A binder at this site on bacterial glutamine-hydrolyzing carbamoyl-phosphate synthase faces a mixed surface. Hydrophobic side chains lie among charged groups and exposed backbone, and covering the former risks stripping water from the latter without offering a partner in return. The binder here is a 123-residue nanobody. All structures and binding outcomes below are computed predictions, and none comes from an experiment.

Target sequence: MTATNGPGDPEPCDYAITAIREILARRVPIFGICLGHQLLALASGARTMKMKFGHHGANHPVKDLQTGQVLITSQNHGFAVDADTLPANLLATHVSLFDGSLQGLARSDLPAFSFQGHPEASPGPHDIAYLFDRFVKMMQDEKAKHAQTH

Starting nanobody: QVQLQESGGGLVQPGGSLRLSCAASGFTVSTSLSSWVRQAPGEGREWVSDINADGSNIFYADSVKGRFTIARDNVKNTLYLLMDSLKSDDTAVYYCARWEVDRERRNRVTIHWGQGTQVTVSS

The two are predicted to dock like this:
């Protein structure tokens, strides 16, 4: 059954999805945040699904599967990336400690990753600042690769 | 079929201690992470602590850090939560969860939940 697309559904964002695919094809680094997390997944060939209840509120714990760090986030989304539709080159990097839903993704083949939570609503030392540092490093590494090939 | 059963809850006075246990049975999948989550009446869930498969990585919520200790016994396939210096706002149903992360399936996560055990801290 095809559900009616409503407010907050990322799948009708065809122009944004197409733009992200073009950026990916050029190997330009991407860090997708909030809606951008969902759009990166769609651009990579995954699907989204409407959540029965959604995530609405503060104090939502998210685990970084790579580092083991726990982030306390604020979330407001009714759609999630469907883990059963992830293509081979898209890996889960973060998950909700409440329901295991995807909260972060990385392309294994391209310089792109994402995070679902809202950074401005995550007070204190457990915020997502380290993800921005990770993105800066990624940009520097890609710039160095391009300089060496020319 | 995986089943998880918590035990060790009860009524205790402020400042008291309890040890919760979570026994697993019918376990046919590997687990990479185990967690305690609590829910007070009429409130949302609150993550309490987690521990990885070999016990080398342990994390606590700020609200319980220094008072609670998570441990696991892999021979008995049992997860523990040692709770000291209990406060009235620790009153909740405590749930254990066992996690499976399938690294061959893009880190797909499956969670198995227990039925919960009540902890009541009241004078």
């Amino acid at each position: 059954m095809t559900a009616t697309n409503g407010p907050g559904d990322p799948e009708p964002c065809d122009y944004a999805i197409t733009a992200i695919r073009e950026i990916l094809a050029r190997r330009v680094p991407i860090f997708g945040i909030c809606l951008g997390h969902q759009l990166l997944a769609l651009a990579s060939g995954a699907r989204t699904m409407k959540m029965k209840f959604g995530h609405h509120g503060a104090n939502h714990p998210v685990k970084d599967l790579q580092t083991g760090q726990v982030l306390i986030t604020s979330q407001n989304h009714g759609f999630a990336v469907d883990a059963d539709t992830l293509p081979a080159n898209l890996l889960a990097t973060h998950v909700s400690l409440f329901d295991g839903s995807l909260q972060g993704l990385a392309r294994s083949d391209l310089p792109a990753f994402s995070f679902q939570g809202h950074p401005e609503a995550s007070p204190g030392p457990h915020d997502i600042a380290y993800l921005f540092d990770r993105f800066v490093k990624m940009m520097q590494d890609e710039k160095a690769k391009h300089a060496q090939t020319h | 079929q995986v089943q998880l059963q918590e035990s060790g809850g009860g009524l205790v006075q402020p400042g008291g201690s309890l040890r919760l246990s979570c026994a697993a049975s019918g376990f046919t999948v590997s687990t990479s992470l185990s967690s305690w989550v609590r829910q007070a009446p009429g409130e949302g869930r609150e993550w309490v602590s987690d521990i990885n498969a070999d016990g080398s990585n342990i994390f606590y919520a700020d609200s319980v850090k220094g008072r609670f200790t998570i441990a696991r016994d892999n021979v008995k396939n049992t997860l523990y939560l040692l709770m000291d210096s209990l406060k009235s706002d620790d009153t909740a149903v405590y749930y254990c969860a066992r996690w499976e992360v399938d690294r061959e399936r893009r880190n797909r996560v499956t969670i198995h939940w227990g039925q919960g055990t009540q902890v009541t801290v009241s004078s």

Residues are numbered sequentially along each chain, not by an antibody scheme. Each variant is built on the current lead, initially the starting nanobody, and compared with it.

## Variant 1: D50M/R103V

If the binder undergoes D50M/R103V, its complex with the target is predicted to form far less readily. In the current lead, CDR2 Asp50 forms a salt bridge with target Lys63, while CDR3 Arg103 only grazes target Leu65. The variant cannot be placed reliably on the target. Loss of the salt bridge is a plausible cause, though the paired mutations prevent assigning blame.

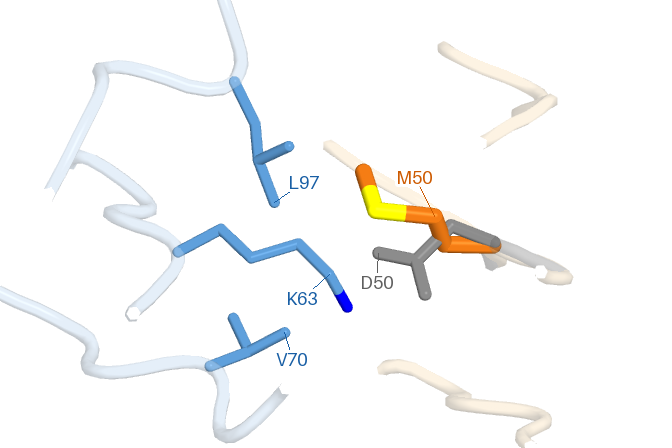
D50M laid onto the earlier design's pose, with the old side chain gray, the new one orange, and target Lys63, Val70 and Leu97 blue. The close-ups each come from a single predicted structure, whose polar contacts are dashed; the text goes by what most predictions agree on, which may be fewer bonds.

## Variant 2: D50Y

Judged against the current lead, the D50Y variant's modelled hold on the target is far looser. Again no dependable binding position emerges, this time with Asp50 alone replaced. Tyrosine is bulky and, like methionine, neutral, which suggests that a small acidic side chain belongs opposite target Lys63.

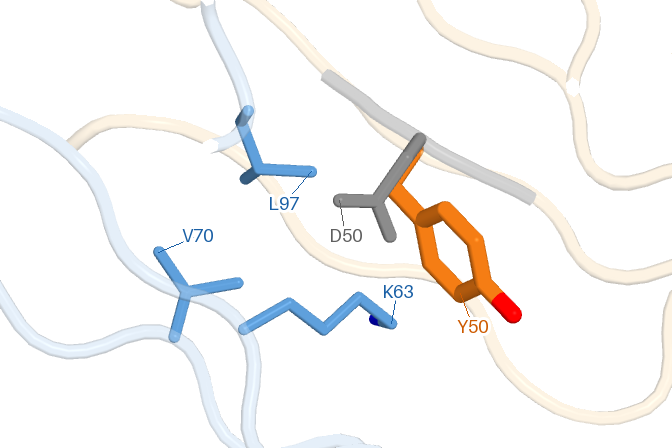
D50Y laid onto the earlier design's pose, beside target Lys63, Val70 and Leu97.

## Variant 3: L33S

Following L33S, the binder is expected to bind more tightly. CDR1 Leu33 rests against target Lys63, whereas serine hydrogen-bonds to it, and a small hydroxyl may be the better neighbor for that charge. Binder Trp99 also trades target Val95 for Lys63, while binder Trp47 and Asp50 gain contact with target Phe98 and Val70, respectively. This variant becomes the current lead.

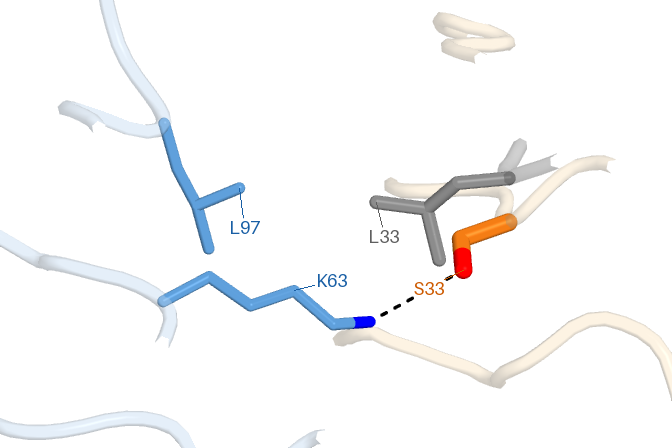
L33S with target Lys63 and Leu97.

## Variant 4: N52A/R108N

For N52A/R108N, predicted binding is much lower. CDR3 Arg108 forms a salt bridge with Asp84 on a target helix, but the shorter, neutral asparagine merely brushes that residue and neighboring Ala83. In CDR2, alanine gives up Asn52's faint contact with target Lys63. The broken charge pair is the likelier cause, although neither mutation is tested alone.

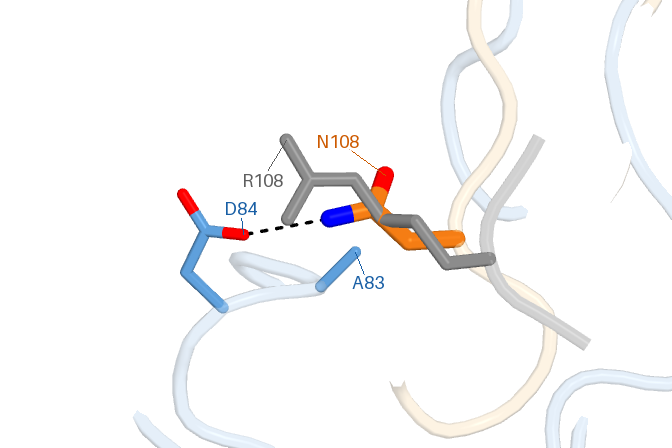
R108N with target Ala83 and Asp84.

## Variant 5: R106V

The prediction flags R106V for a possible large loss of affinity. CDR3 Arg106 hydrogen-bonds to the backbone of target Leu86 and Pro87, lies along Pro87, Ala88 and Leu91, and pairs its own backbone with that of target Ala92. Valine keeps no lasting contact, probably because it lacks both the reach and the polar tip to engage this loop.

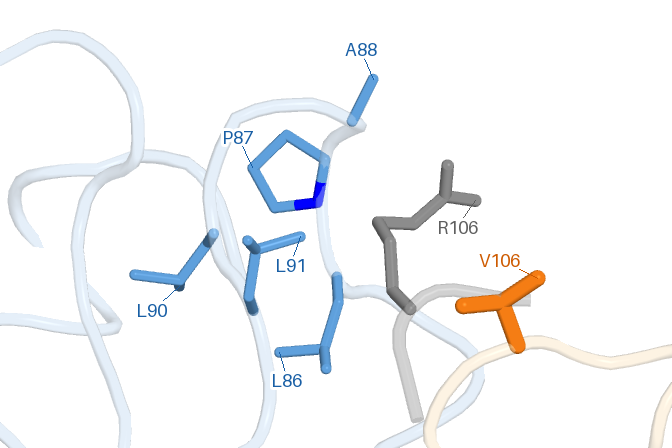
R106V with target Leu86, Pro87, Ala88, Leu90 and Leu91.

## Variant 6: R108Y

I'd call R108Y a loser for predicted binding. Tyrosine settles against target Ala83, but the salt bridge to Asp84 is gone. With this mutation standing alone, it appears that packing on a small alanine does not repay the loss of the charge pair.

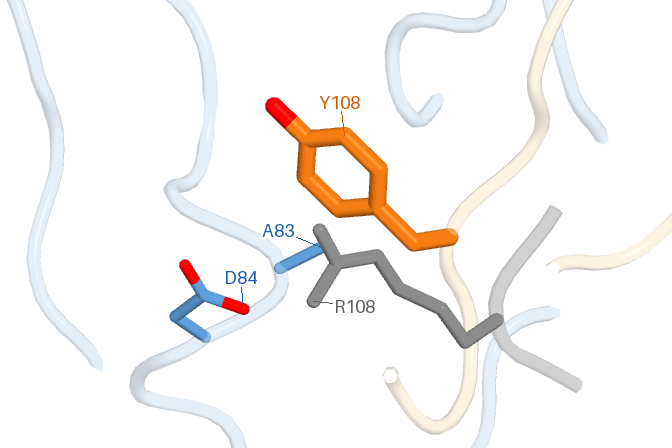
R108Y with target Ala83 and Asp84.

## Variant 7: R103L/R108F

With R103L/R108F, the complex is expected to form far less readily. Phenylalanine likewise exchanges the salt bridge to target Asp84 for contact with Ala83, and leucine loses Arg103's light touch on target Leu65. The backbone hydrogen bond between binder Arg106 and target Ala92 also disappears. This hints at a wider disturbance of CDR3, to which either mutation could contribute.

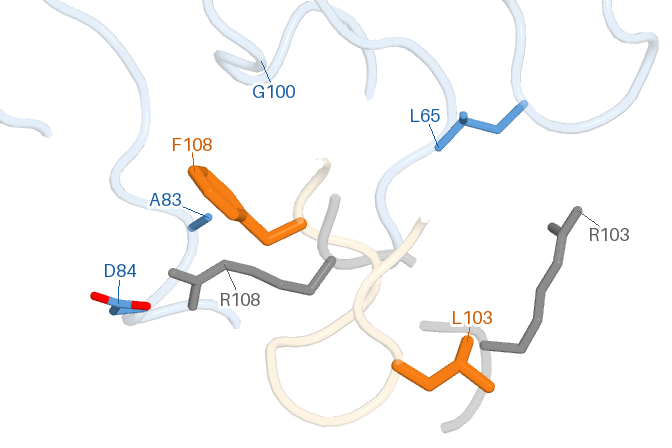
R103L/R108F with target Leu65, Ala83, Asp84 and Gly100.

## Variant 8: S35I

Against the current lead, the S35I variant's computed hold is looser. At this CDR1 position, serine and isoleucine alike only skim target Leu97, so the contacts do not explain the decline. A hydrophobic neighbor on the target is evidently not reason enough to add a hydrophobic side chain.

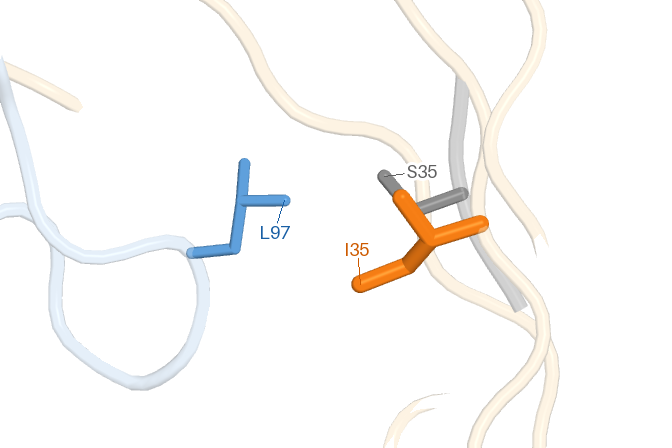
S35I with target Leu97.

## Variant 9: N107W

Following N107W, the binder is predicted to bind far less tightly. CDR3 Asn107 hydrogen-bonds to the backbone of Ala92 in a target strand. Tryptophan leans on target Leu91 and Ala92 without making that bond, and binder Arg106 loses its backbone pairing with Ala92 too. The large ring may keep the loop from seating closely against the strand.

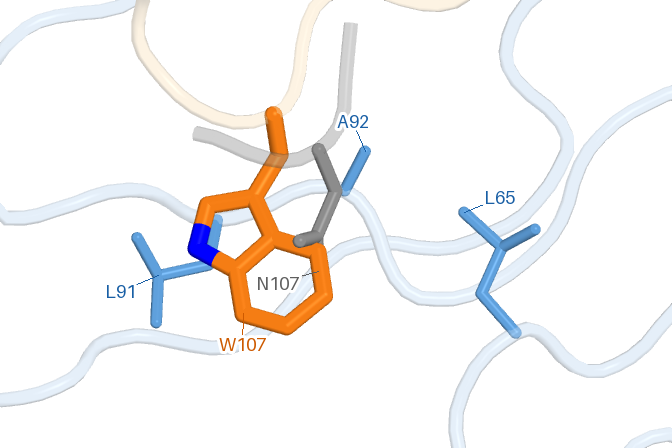
N107W with target Leu65, Leu91 and Ala92.

## Variant 10: E100D

For E100D, modelled binding is about steady. Neither acid makes lasting contact with the target from this CDR3 position, which may be why shortening it matters little. Neighboring binder Trp99 exchanges target Lys63 and Leu65 for Ser96 with no clear net effect. The mutation is not carried forward.

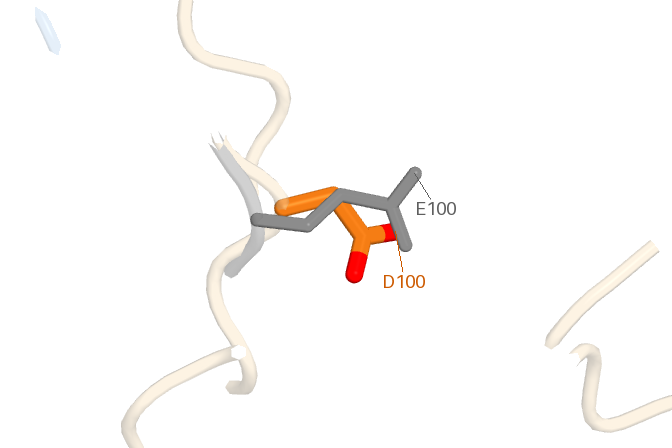
E100D, with no target residue close enough to draw.

## Variant 11: N57Q

The prediction flags N57Q as possibly making no difference to affinity. CDR2 Asn57 hydrogen-bonds to the backbone of Thr67 in a target loop, and glutamine does the same. The site seems to accept an amide at either length, and the current lead keeps asparagine.

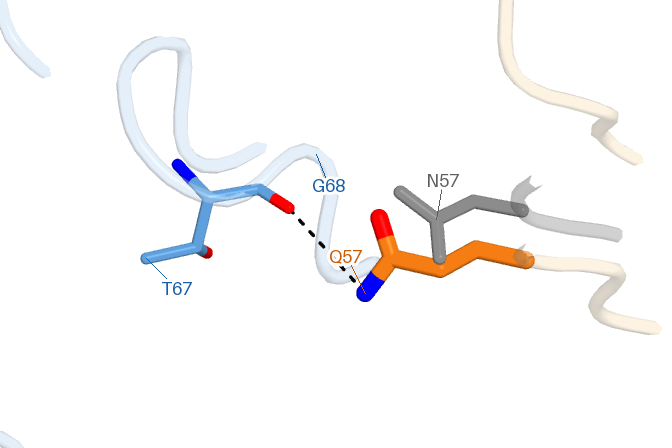
N57Q with target Thr67 and Gly68.

## Variant 12: R106Y

I'd call R106Y a step down in predicted binding. Tyrosine covers target Leu86, Pro87 and Ala88 and preserves the backbone pairing with Ala92, but lacks arginine's hydrogen bonds to the loop. Binder Trp99 also loses touch with target Lys63 and Leu65. The penalty is milder than with valine, suggesting that both reach and hydrogen bonding count here.

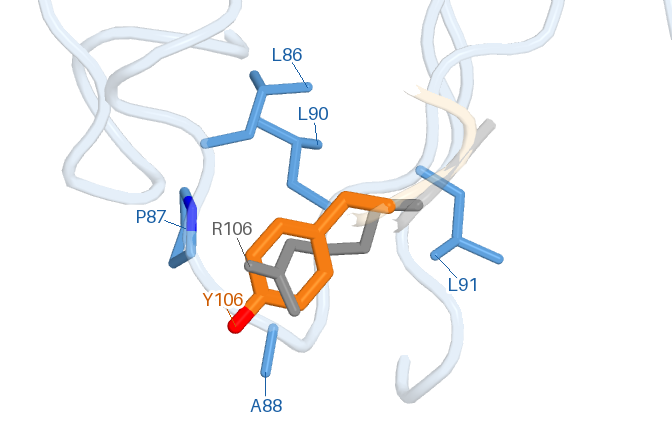
R106Y with target Leu86, Pro87, Ala88, Leu90 and Leu91.

## Variant 13: F59T/V109L

If the binder undergoes F59T/V109L, the complex is predicted to form about as readily. CDR2 Phe59 spans target Gly68, Gln69 and Val70, whereas threonine reaches only Gln69. In CDR3, leucine keeps Val109's contact with target Val95 but not Leu65.

Binder Asn107 gains target Leu86, while binder Trp47 and Asp50 part from target Phe98 and Val70, and Arg106 loses its backbone bond to target Ala92. The contacts do not explain why these losses are tolerated. Neither mutation is kept.

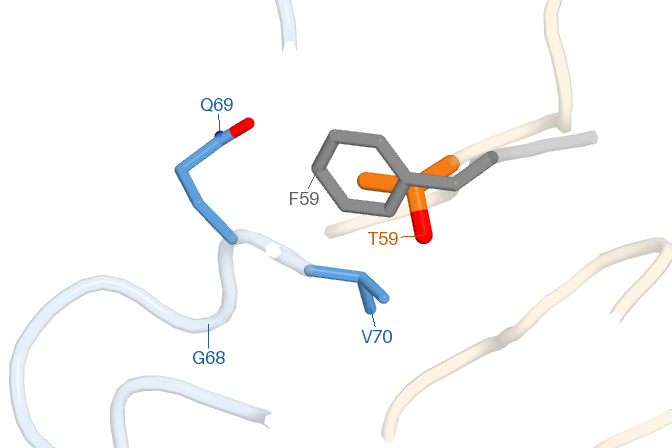
F59T with target Gly68, Gln69 and Val70.

## Variant 14: W99L/R108K

Judged against the current lead, the W99L/R108K variant's predicted hold is firmer. CDR3 Trp99 lies against target Lys63, Leu65 and Leu97, while the smaller leucine meets Lys63 and Val95. Lysine at 108 preserves the salt bridge to target Asp84. Binder Asn52 replaces Ser33 in hydrogen-bonding to target Lys63, and binder Val109 and Ile111 gain target Gly100 and Leu97, respectively.

Less bulk may let CDR3 settle more snugly, but neither mutation can be credited alone. Both pass into the current lead.

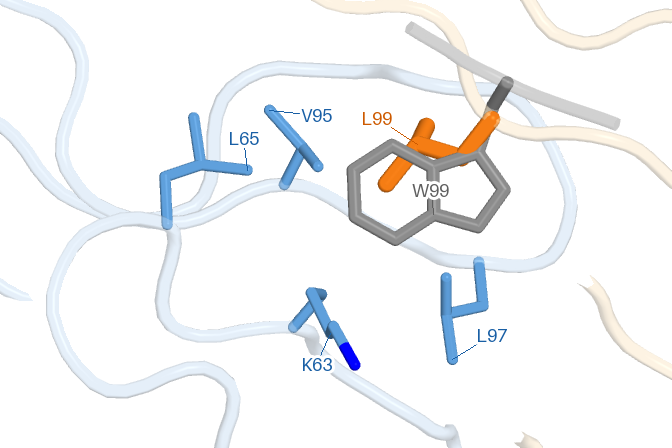
W99L with target Lys63, Leu65, Val95 and Leu97.

## Variant 15: E104P

Following E104P, the binder is expected to bind less tightly. Neither residue holds a stable target contact, yet binder Arg106 loses its hydrogen bond to target Pro87 and its packing against Pro87 and Ala88. New contacts from binder Ser33 to target Lys63 and binder Asn107 to target Leu86 apparently do not compensate. Proline restricts the backbone and may reshape CDR3, so the effect is probably indirect.

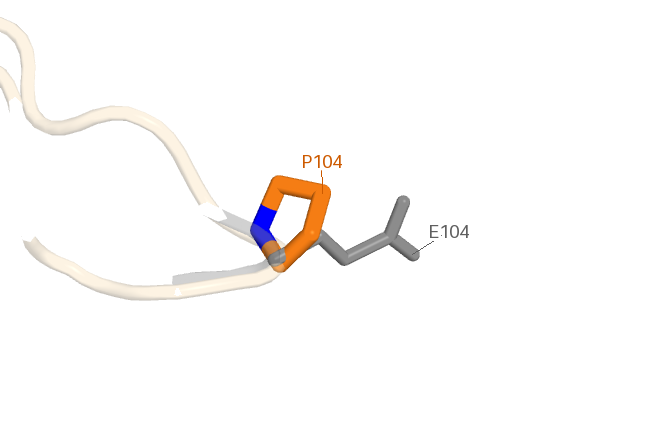
E104P, with no target residue close enough to draw.

## The resulting design and the target's preferences

The best design is variant 14, which carries L33S/W99L/R108K. Its predicted binding is far better than that of the starting nanobody, with moderate confidence in the modelled interface.

Final sequence: QVQLQESGGGLVQPGGSLRLSCAASGFTVSTSSSSWVRQAPGEGREWVSDINADGSNIFYADSVKGRFTIARDNVKNTLYLLMDSLKSDDTAVYYCARLEVDRERRNKVTIHWGQGTQVTVSS

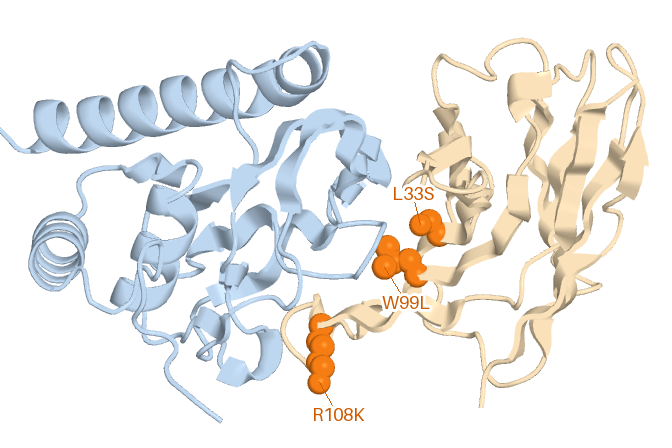
The whole final complex, with the target pale blue, the binder pale orange and the L33S/W99L/R108K side chains as orange spheres.

The predictions favor polar anchors around a hydrophobic patch. On the binder, that means an acid at 50 for target Lys63 and a positive charge, lysine or arginine, at 108 for target Asp84. They also favor arginine at 106 for the backbone of target Leu86 and Pro87, and a compact asparagine at 107 for that of Ala92.

Framework Val37, Arg45, Trp47 and Trp113 gather around target Phe98, though no variant tests them. Binder Leu99, Val109 and Ile111 supply aliphatic packing around target Val95 and Leu97, with the leucine favored only as tested alongside Lys108. Serine is preferred to leucine at binder position 33, and either amide serves at 57.

The predictions argue against trading the charged or hydrogen-bonding anchors for hydrophobic or aromatic side chains, even when these find new packing. They also disfavor isoleucine at binder position 35 and proline at 104, although neither position makes much contact with the target.